A binder for this mRNA interferase from the Parcubacteria group had to solve a mixed chemical problem. The site combined greasy side chains, which shed water readily, with serines, exposed backbone and charged groups, which give up water at a cost unless offered a polar partner. The starting binder was a 71-residue, three-helix miniprotein. All structures and outcomes described here were computed, and none was measured.

Target sequence: MTNKLELQFGDIVWAEFAPSVAHRYQDKRLAVVIQSAKPLEKSRLVTVIPLSSLVEEKGEDDIMIFADLKNKLKQDAIAKVYCISSFDHSRFTKKIGSVSPKVSADIKKYLERHFGI

Starting binder sequence: SEEEEEFVEQQAAILEALLDLLGVEDPEVREALLSEFRERLRKHFGDYEGALEVYRAILREGARIVREANQ

Predicted structure:
């Protein structure tokens, strides 16, 4: 049975960031998807930005995400937009919610500034 | 090498997400930009500043193409 999860920009997902279990501890954390909606089998890699619950460590480039009913976060988080990563789709197991339009816009503005677009 | 190819593919996936943000939808245009990106990126394996400049050059071209298509 193939994975039929479809992810789109702004979706919040559980993702496994650690290498294989045999080499180190599991590093499961939430992340925000920053790619357009595509079936996972069409794209082997999924591009994401990791979230951190350590909101008191927020830096200038971090984007604050307050927990709400739409994003379904259990606690506030910061999006570490400068840690853009791409992982095999098998690392993504569950979609929990989506970020607000404002958070989406803030992420896009960072990307435009960083990449000169 | 396998490491270089894995690196290039991971970066190409990120570029593809950025092309989505720009609105570069034409498959032939997307493939041409990705192909050029992969070729140029290989010259900057291990060179983060050089790699960033490749991103910026390709995305600038993509933005120009979208602007011209909308006129």
């Amino acid at each position: 049975m193939t994975n039929k999860l479809e992810l789109q920009f702004g979706d919040i997902v559980w993702a496994e960031f650690a290498p294989s279990v045999a080499h180190r501890y599991q590093d499961k954390r939430l992340a925000v998807v920053i790619q357009s909606a595509k079936p996972l089998e069409k794209s082997r890699l999924v591009t994401v930005i990791p979230l951190s619950s350590l909101v008191e460590e927020k830096g200038e480039d971090d984007i604050m995400i307050f927990a709400d009913l739409k994003n379904k976060l259990k606690q506030d988080a910061i999006a570490k937009v400068y840690c853009i990563s791409s992982f095999d789709h098998s690392r993504f197991t569950k979609k929990i919610g989506s970020v607000s339009p404002k958070v989406s816009a803030d992420i896009k503005k960072y990307l435009e500034r960083h990449f000169g677009i | 090498s396998e490491e270089e190819e894995e690196f290039v593919e991971q970066q190409a996936a990120i570029l593809e997400a950025l092309l989505d943000l720009l609105g570069v939808e034409d498959p032939e245009v997307r493939e041409a930009l990705l192909s050029e990106f992969r070729e140029r990126l290989r010259k900057h394996f291990g060179d983060y500043e050089g790699a960033l400049e490749v991103y910026r050059a390709i995305l600038r071209e993509g933005a120009r193409i979208v602007r011209e298509a909308n006129q």

In the starting model, binder helix 1 lay across target Leu45, Thr47 and Ile84 and reached Leu111, Phe115 and Ile117, with its acidic residues near target Lys38. Helix 3 met target His114 and Phe115. Each mutant was made from, and compared with, the working design, meaning the best one so far.

## Mutant 1: positions 18 and 52

L18F with L52G decreased predicted affinity sharply. Binder Leu18, on helix 1, had rested against target Leu111 and Phe115, and Leu52, on helix 3, against target His114 and Phe115. The mutant could not be placed reliably on the target. A ring may have crowded the first spot, while glycine removed a side chain and probably loosened the helix at the second, but the effects could not be separated.

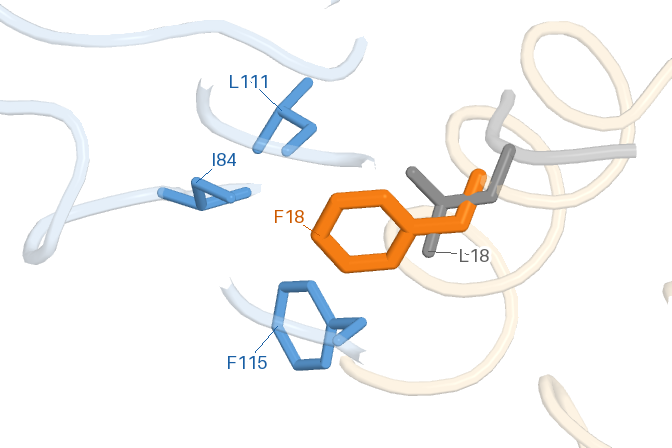
L18F near target Ile84, Leu111 and Phe115, with the old side chain gray, the new one orange and target residues blue. The close-ups each come from a single predicted structure, whose polar contacts are dashed; the text goes by what most predictions agree on, which may be fewer bonds.

## Mutant 2: positions 18 and 22

Computed binding went far down with L18G and L22M, again leaving no trustworthy binding mode. Methionine kept a greasy chain where binder Leu22 had met target Ile117, whereas glycine stripped away everything Leu18 had offered target Leu111 and Phe115. That made glycine the likelier culprit, though only by inference.

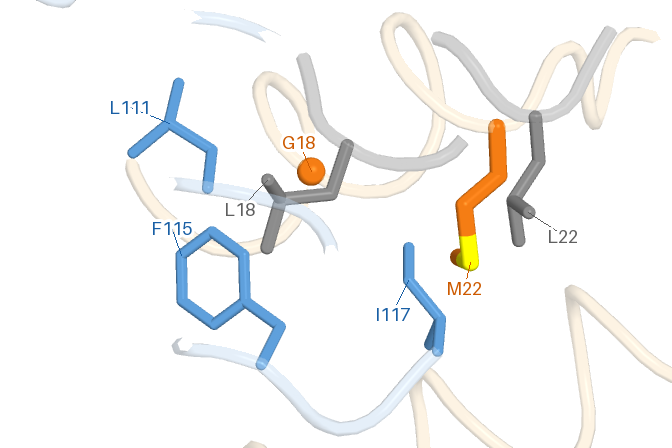
L18G and L22M with target Leu111, Phe115 and Ile117.

## Mutant 3: positions 10 and 16

Q10F and E16A, both on helix 1, decreased predicted affinity. Binder Gln10 had only grazed target Leu45 and Ser86, and the new ring settled against target Ser85. Alanine meanwhile gave up the salt bridge from binder Glu16 to target Lys38, and binder Leu21 left target Phe9. A ring beside a serine was perhaps poor compensation for an ion pair.

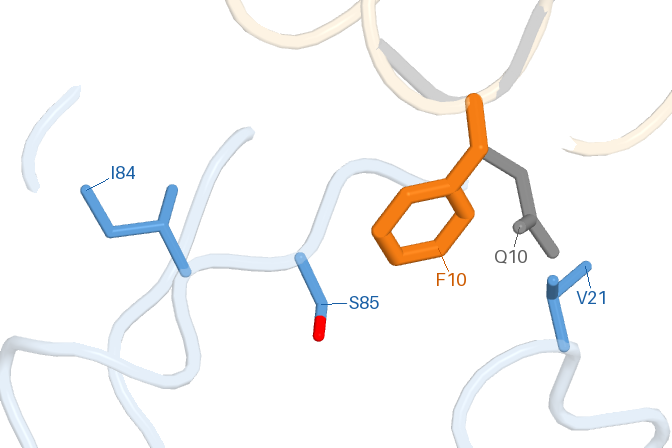
Q10F with target Val21, Ile84 and Ser85, the old binder overlaid on the new pose.

## Mutant 4: position 22

With L22A, computed binding went up. The alanine, at the end of helix 1, hardly reached target Ile117, but binder Leu18 and Leu21 now both lay against that residue. Leu21 also gained target Glu112 and lost target Phe9. Trimming one side chain seemed to let its neighbors settle more closely. This mutant became the working design.

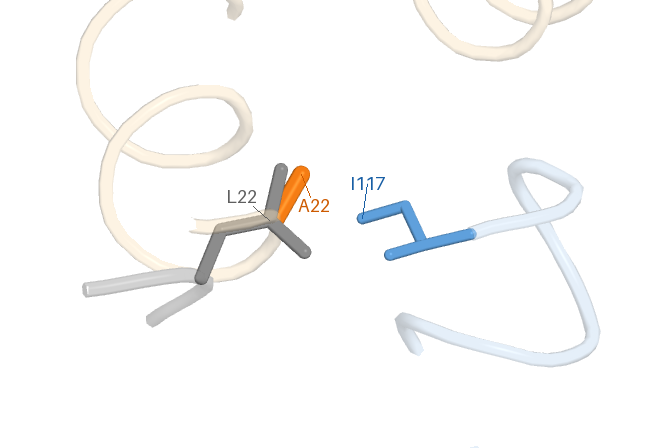
L22A beside target Ile117.

## Mutant 5: position 18

L18N caused a large decrease in predicted affinity. Binder Leu18 had been nestled among target Leu111, Phe115 and Ile117, and with asparagine there the model found no dependable pose. An amide is close to leucine in size but needs hydrogen bonds, which those side chains cannot supply. Together with the earlier mutants, this suggested a position demanding in both shape and hydrophobicity.

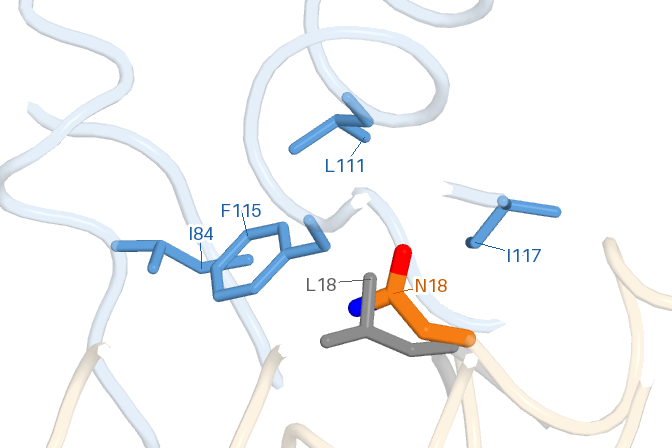
L18N overlaid on the earlier design's pose, with target Ile84, Leu111, Phe115 and Ile117.

## Mutant 6: position 52

Computed binding was essentially unchanged by L52Y. Tyrosine covered target His114 and Phe115 as leucine had, and added a hydrogen bond to the His114 backbone. However, binder Tyr48 lost its own hydrogen bond to target His114, and binder Leu18 slipped off target Ile117. The gain and losses may have cancelled, and the working design kept its leucine.

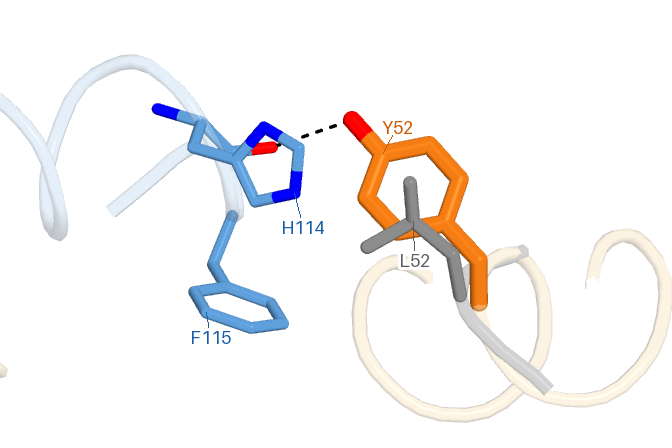
L52Y with target His114 and Phe115.

## Mutant 7: position 14

I14V left predicted affinity about where it was. Binder Ile14, on helix 1, had touched target Thr47, Ile84, Ser85 and Ser86, while valine held only Ile84 and Ser85. A smaller branched hydrocarbon apparently preserved what mattered, but it offered no advantage and was not carried forward.

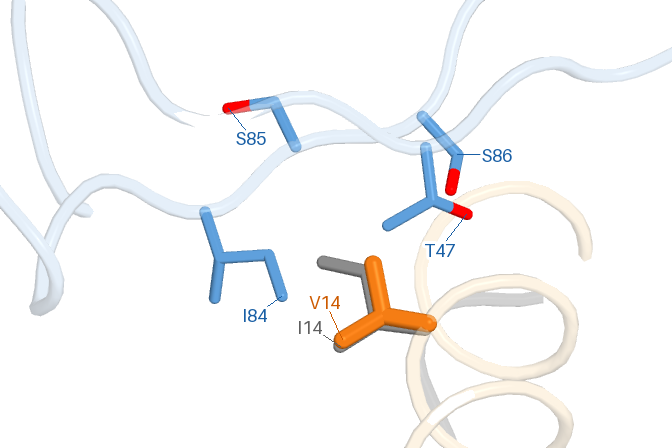
I14V with target Thr47, Ile84, Ser85 and Ser86.

## Mutant 8: positions 13 and 14

Pairing A13L with I14L sent computed binding steeply down. Binder Leu13 kept alanine's contact with target Leu45 and added Ser86, but Leu14 retained only target Ile84, and binder Leu21 lost target Glu112. Extra bulk at one position and a relocated branch at the next may have disturbed how helix 1 sat.

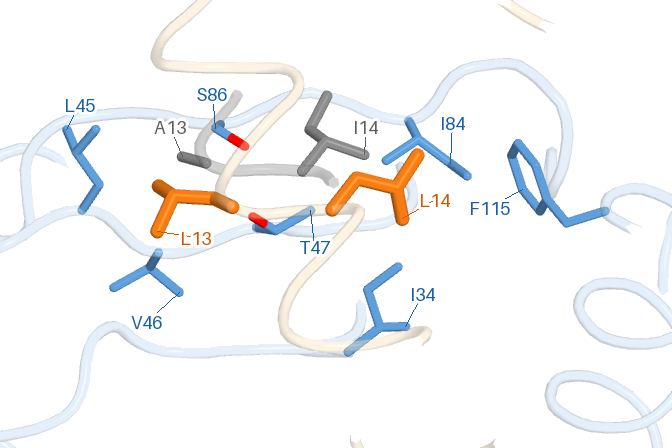
A13L and I14L among target Ile34, Leu45, Thr47, Ile84, Ser86 and Phe115.

## Mutant 9: position 13

Predicted affinity decreased greatly with A13L alone, so this edit was enough for a loss like the previous one. Leucine touched target Leu45 just as alanine had, and binder Leu21 again lost target Glu112. Those contacts hardly explained so large a drop. Possibly the helix ran too close to the target here to accommodate a long side chain.

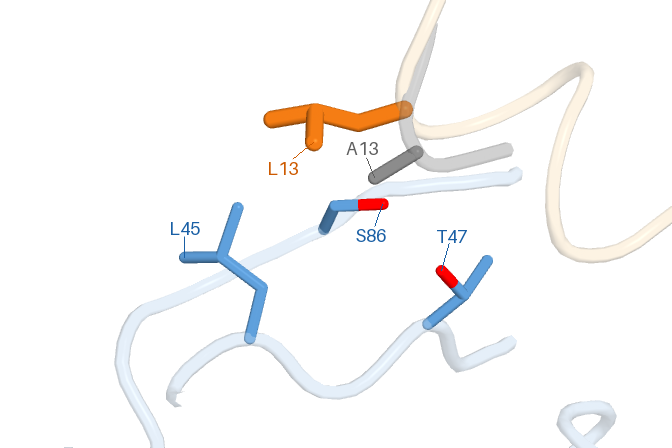
A13L with target Leu45, Thr47 and Ser86.

## Mutant 10: position 17

A17V increased predicted affinity. One helical turn beyond position 13, binder Ala17 had faced target Ile34 and Thr47, and valine kept both while reaching target Gln35. Its added methyl groups probably filled spare room. Binder Leu21 lost target Glu112 here too, so that contact was a poor guide to outcome. The working design now carried L22A and A17V.

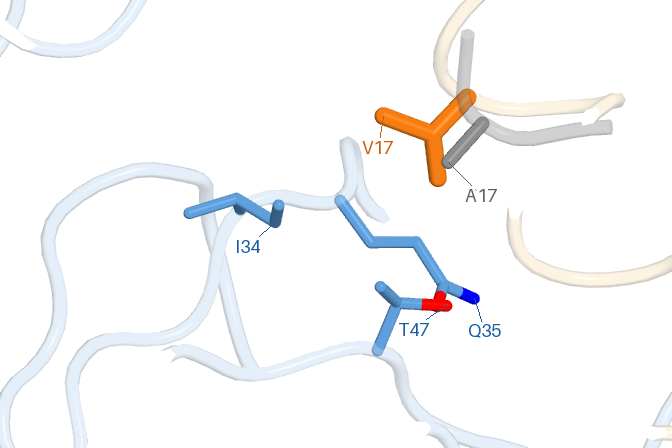
A17V with target Ile34, Gln35 and Thr47.

## Mutant 11: positions 30 and 56

Computed binding went down when R30W was combined with R56Q. Neither arginine nor tryptophan at position 30, on helix 2, held a lasting target contact. Binder Arg56, on helix 3, had hydrogen-bonded to the backbone of target His114 and lain along Phe115, whereas the shorter glutamine merely brushed Phe115. Binder Leu52 also lost target His114. The contacts pointed toward R56Q, although it was not tested alone.

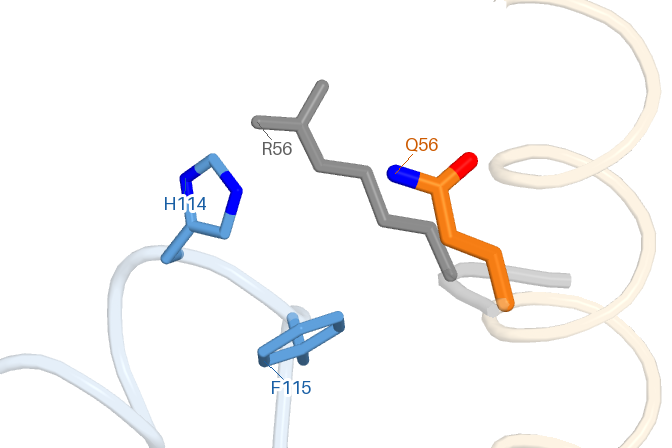
R56Q with target His114 and Phe115.

## Mutant 12: positions 55 and 56

Y55T with R56N decreased predicted affinity. Threonine still met target Phe115, as binder Tyr55 had, but asparagine lost the bond to the target His114 backbone and scarcely reached Phe115. Binder Phe45 and Tyr48 found target Val21 and Tyr82, respectively, while binder Val17, Leu21 and Leu52 each gave up a partner. As before, an amide at position 56 seemed too short to do arginine's job.

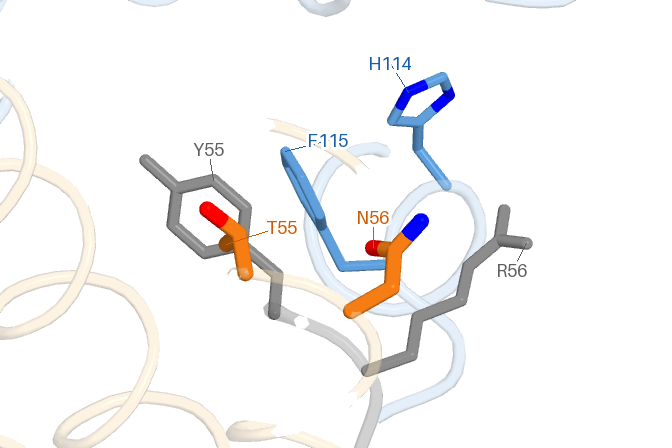
R56N and Y55T with target His114 and Phe115.

## Mutant 13: position 52

After L52A, computed binding went down. Alanine could not reach target His114 or Phe115, binder Arg56 lost its hold on both, and binder Leu21 came off target Ile117. Since tyrosine had been tolerated, position 52 appeared to need bulk, both to cover the target and perhaps to keep the neighboring arginine in place.

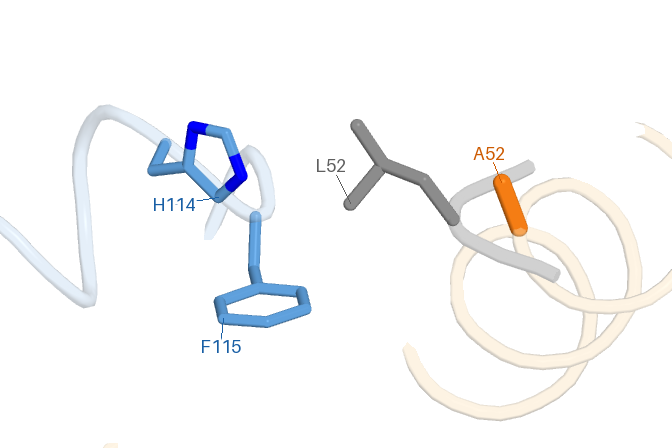
L52A with target His114 and Phe115.

## Mutant 14: position 14

A large decrease in predicted affinity followed I14Q. Glutamine stayed against target Ile84 but lost the contacts isoleucine had made with target Ser85 and Ser86. Given that valine had been harmless, the likely trouble was a polar, flexible chain where a compact hydrocarbon had fitted.

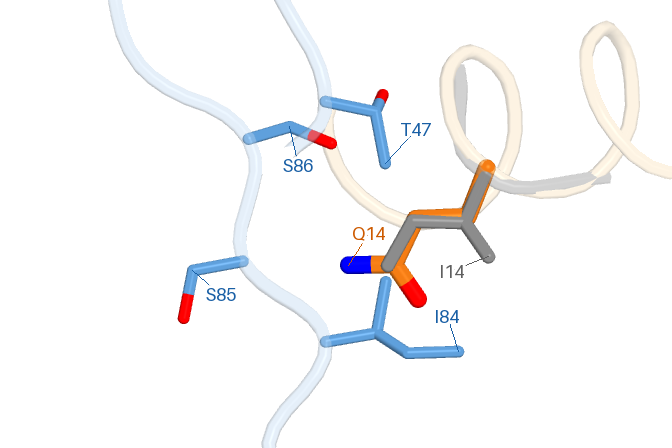
I14Q with target Thr47, Ile84, Ser85 and Ser86.

## Mutant 15: positions 18 and 21

L18D and L21I together drove computed binding far down, and no reliable complex emerged. In the working design, binder Leu18 lay against target Phe115 and Ile117, and Leu21 against target Lys108, Leu111 and Ile117. Burying a carboxylate should cost even more than burying asparagine had, so L18D could plausibly account for the result. The effect of L21I remained unknown.

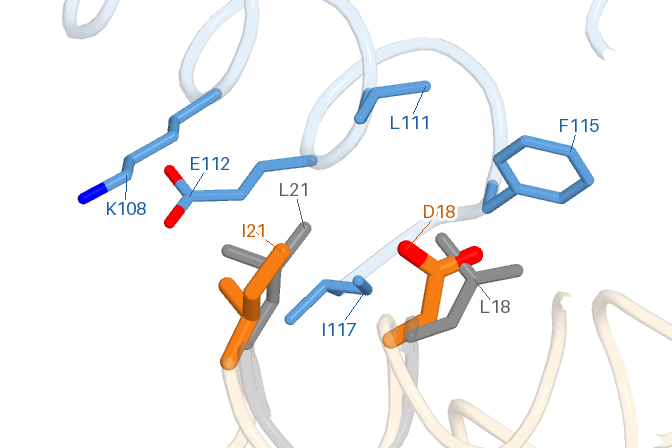
L18D and L21I overlaid on the earlier design's pose, with target Lys108, Leu111, Glu112, Phe115 and Ile117.

## Mutant 16: positions 48 and 55

Predicted affinity increased with Y48E and Y55H, both on helix 3. Binder Tyr48 had by then no persistent target partner, and glutamate formed a salt bridge with target Arg24. Histidine kept a ring against target Phe115, as Tyr55 had. The new ion pair was the more obvious explanation, but neither edit was isolated. Both joined the working design.

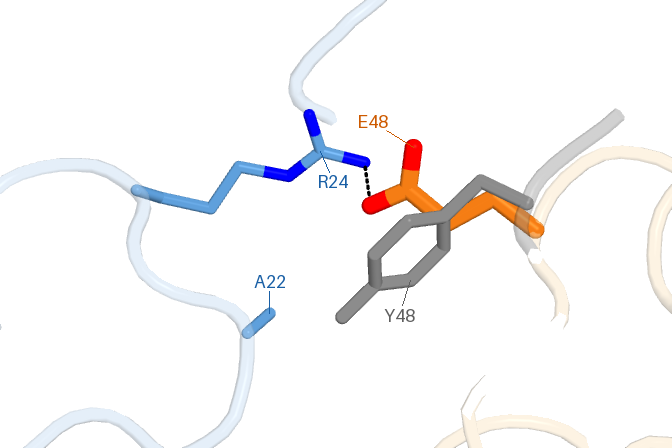
Y48E with target Ala22 and Arg24.

## Mutant 17: position 30

R30E decreased predicted affinity. In the updated working design, binder Arg30 hydrogen-bonded to target Ser36 and the Lys38 backbone, and lay along target Lys38 and Leu40. Glutamate kept none of this, although an acid might have seemed a natural partner for the lysine. Binder Gln10 also lost target Ser86, while binder Leu18 and Leu21 gained target Leu111 and Glu112, respectively. Arginine's reach and hydrogen-bond donors seemed to matter more here than net charge.

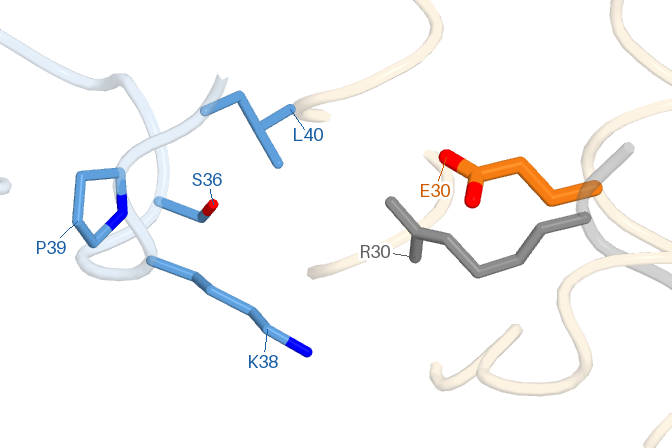
R30E with target Ser36, Lys38, Pro39 and Leu40.

## Mutant 18: positions 20 and 25

D20E and E25D preserved both charges, yet computed binding went down. Binder Asp20, on helix 1, had hydrogen-bonded to target Ser36 and the Ala37 backbone, but the longer glutamate only skimmed target Ser36 and Pro39. In the binder's following loop, shortening Glu25 broke a salt bridge to target Lys38. Binder Leu21 gained target Glu112. One acid apparently overshot and the other fell short, though their shares of the loss were unresolved.

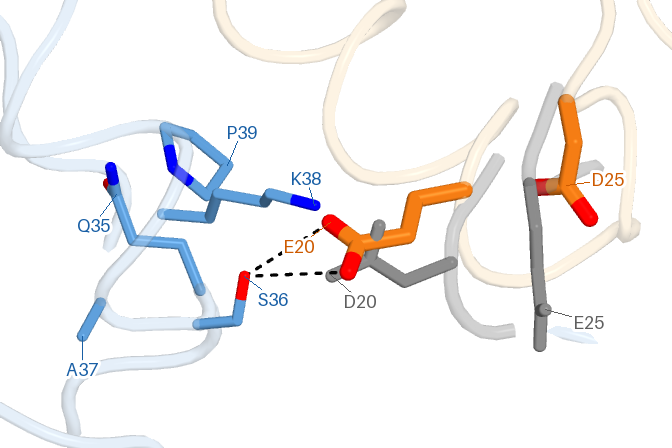
D20E and E25D with target Gln35, Ser36, Ala37, Lys38 and Pro39.

## Mutant 19: positions 17 and 20

With V17F and D20R, predicted affinity decreased drastically. The pose shifted, with binder Phe17 meeting target Phe9 and Ile34 in place of valine's Gln35, Ser36 and Thr47. Arginine lost the hydrogen bonds of binder Asp20 and found no stable partner. Binder Leu21 traded target Leu111 for Glu112, and binder Ala22 reached target Ile117. The ring may have outgrown the room valine filled, but the charge reversal could also have contributed.

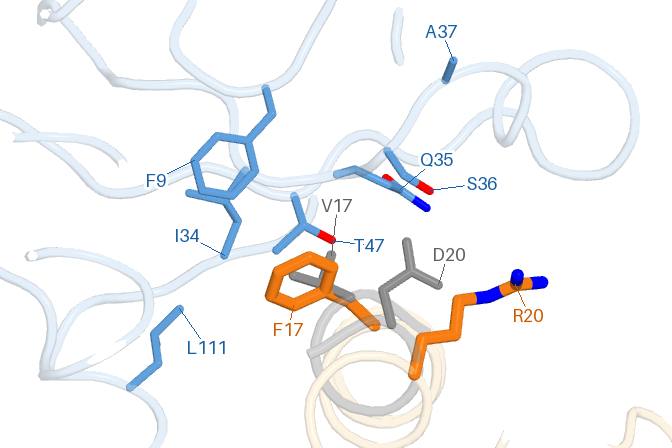
V17F and D20R with target Phe9, Ile34, Gln35, Ser36, Ala37, Thr47 and Leu111.

## The final design

The best design overall was mutant 16, carrying A17V, L22A, Y48E and Y55H. Its predicted affinity was far higher than that of the start, and its interface was modelled with confidence.

Final binder sequence: SEEEEEFVEQQAAILEVLLDLAGVEDPEVREALLSEFRERLRKHFGDEEGALEVHRAILREGARIVREANQ

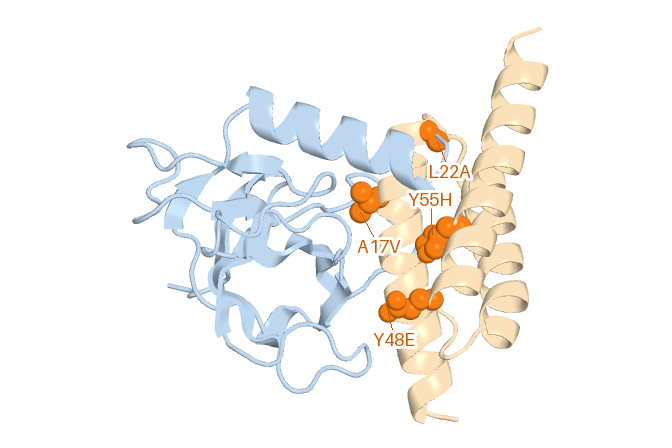
The final complex, with the target pale blue, the binder pale orange and side chains that differ from the start as orange spheres.

## What this target wanted

The predictions favored a closely fitted hydrophobic face on binder helix 1. Leu18 beside target Phe115 and Ile117 survived no tested substitution, and Leu21 lay nearby against target Lys108 and Leu111. The models preferred alanine at 13, isoleucine or valine at 14, valine at 17 and alanine at 22. On helix 3, they favored leucine or tyrosine at 52 and apparently arginine at 56, both engaging target His114 and Phe115.

Around that core, the predictions favored polar groups with the right reach. Binder Asp20, Glu25 and Arg30 served the target loop from Ser36 to Leu40, and binder Glu48 paired with target Arg24, although only Arg30 was tested singly. The models argued against polar side chains at 14 or 18, bulk at 13, a small residue at 52, and choosing an edit by charge alone.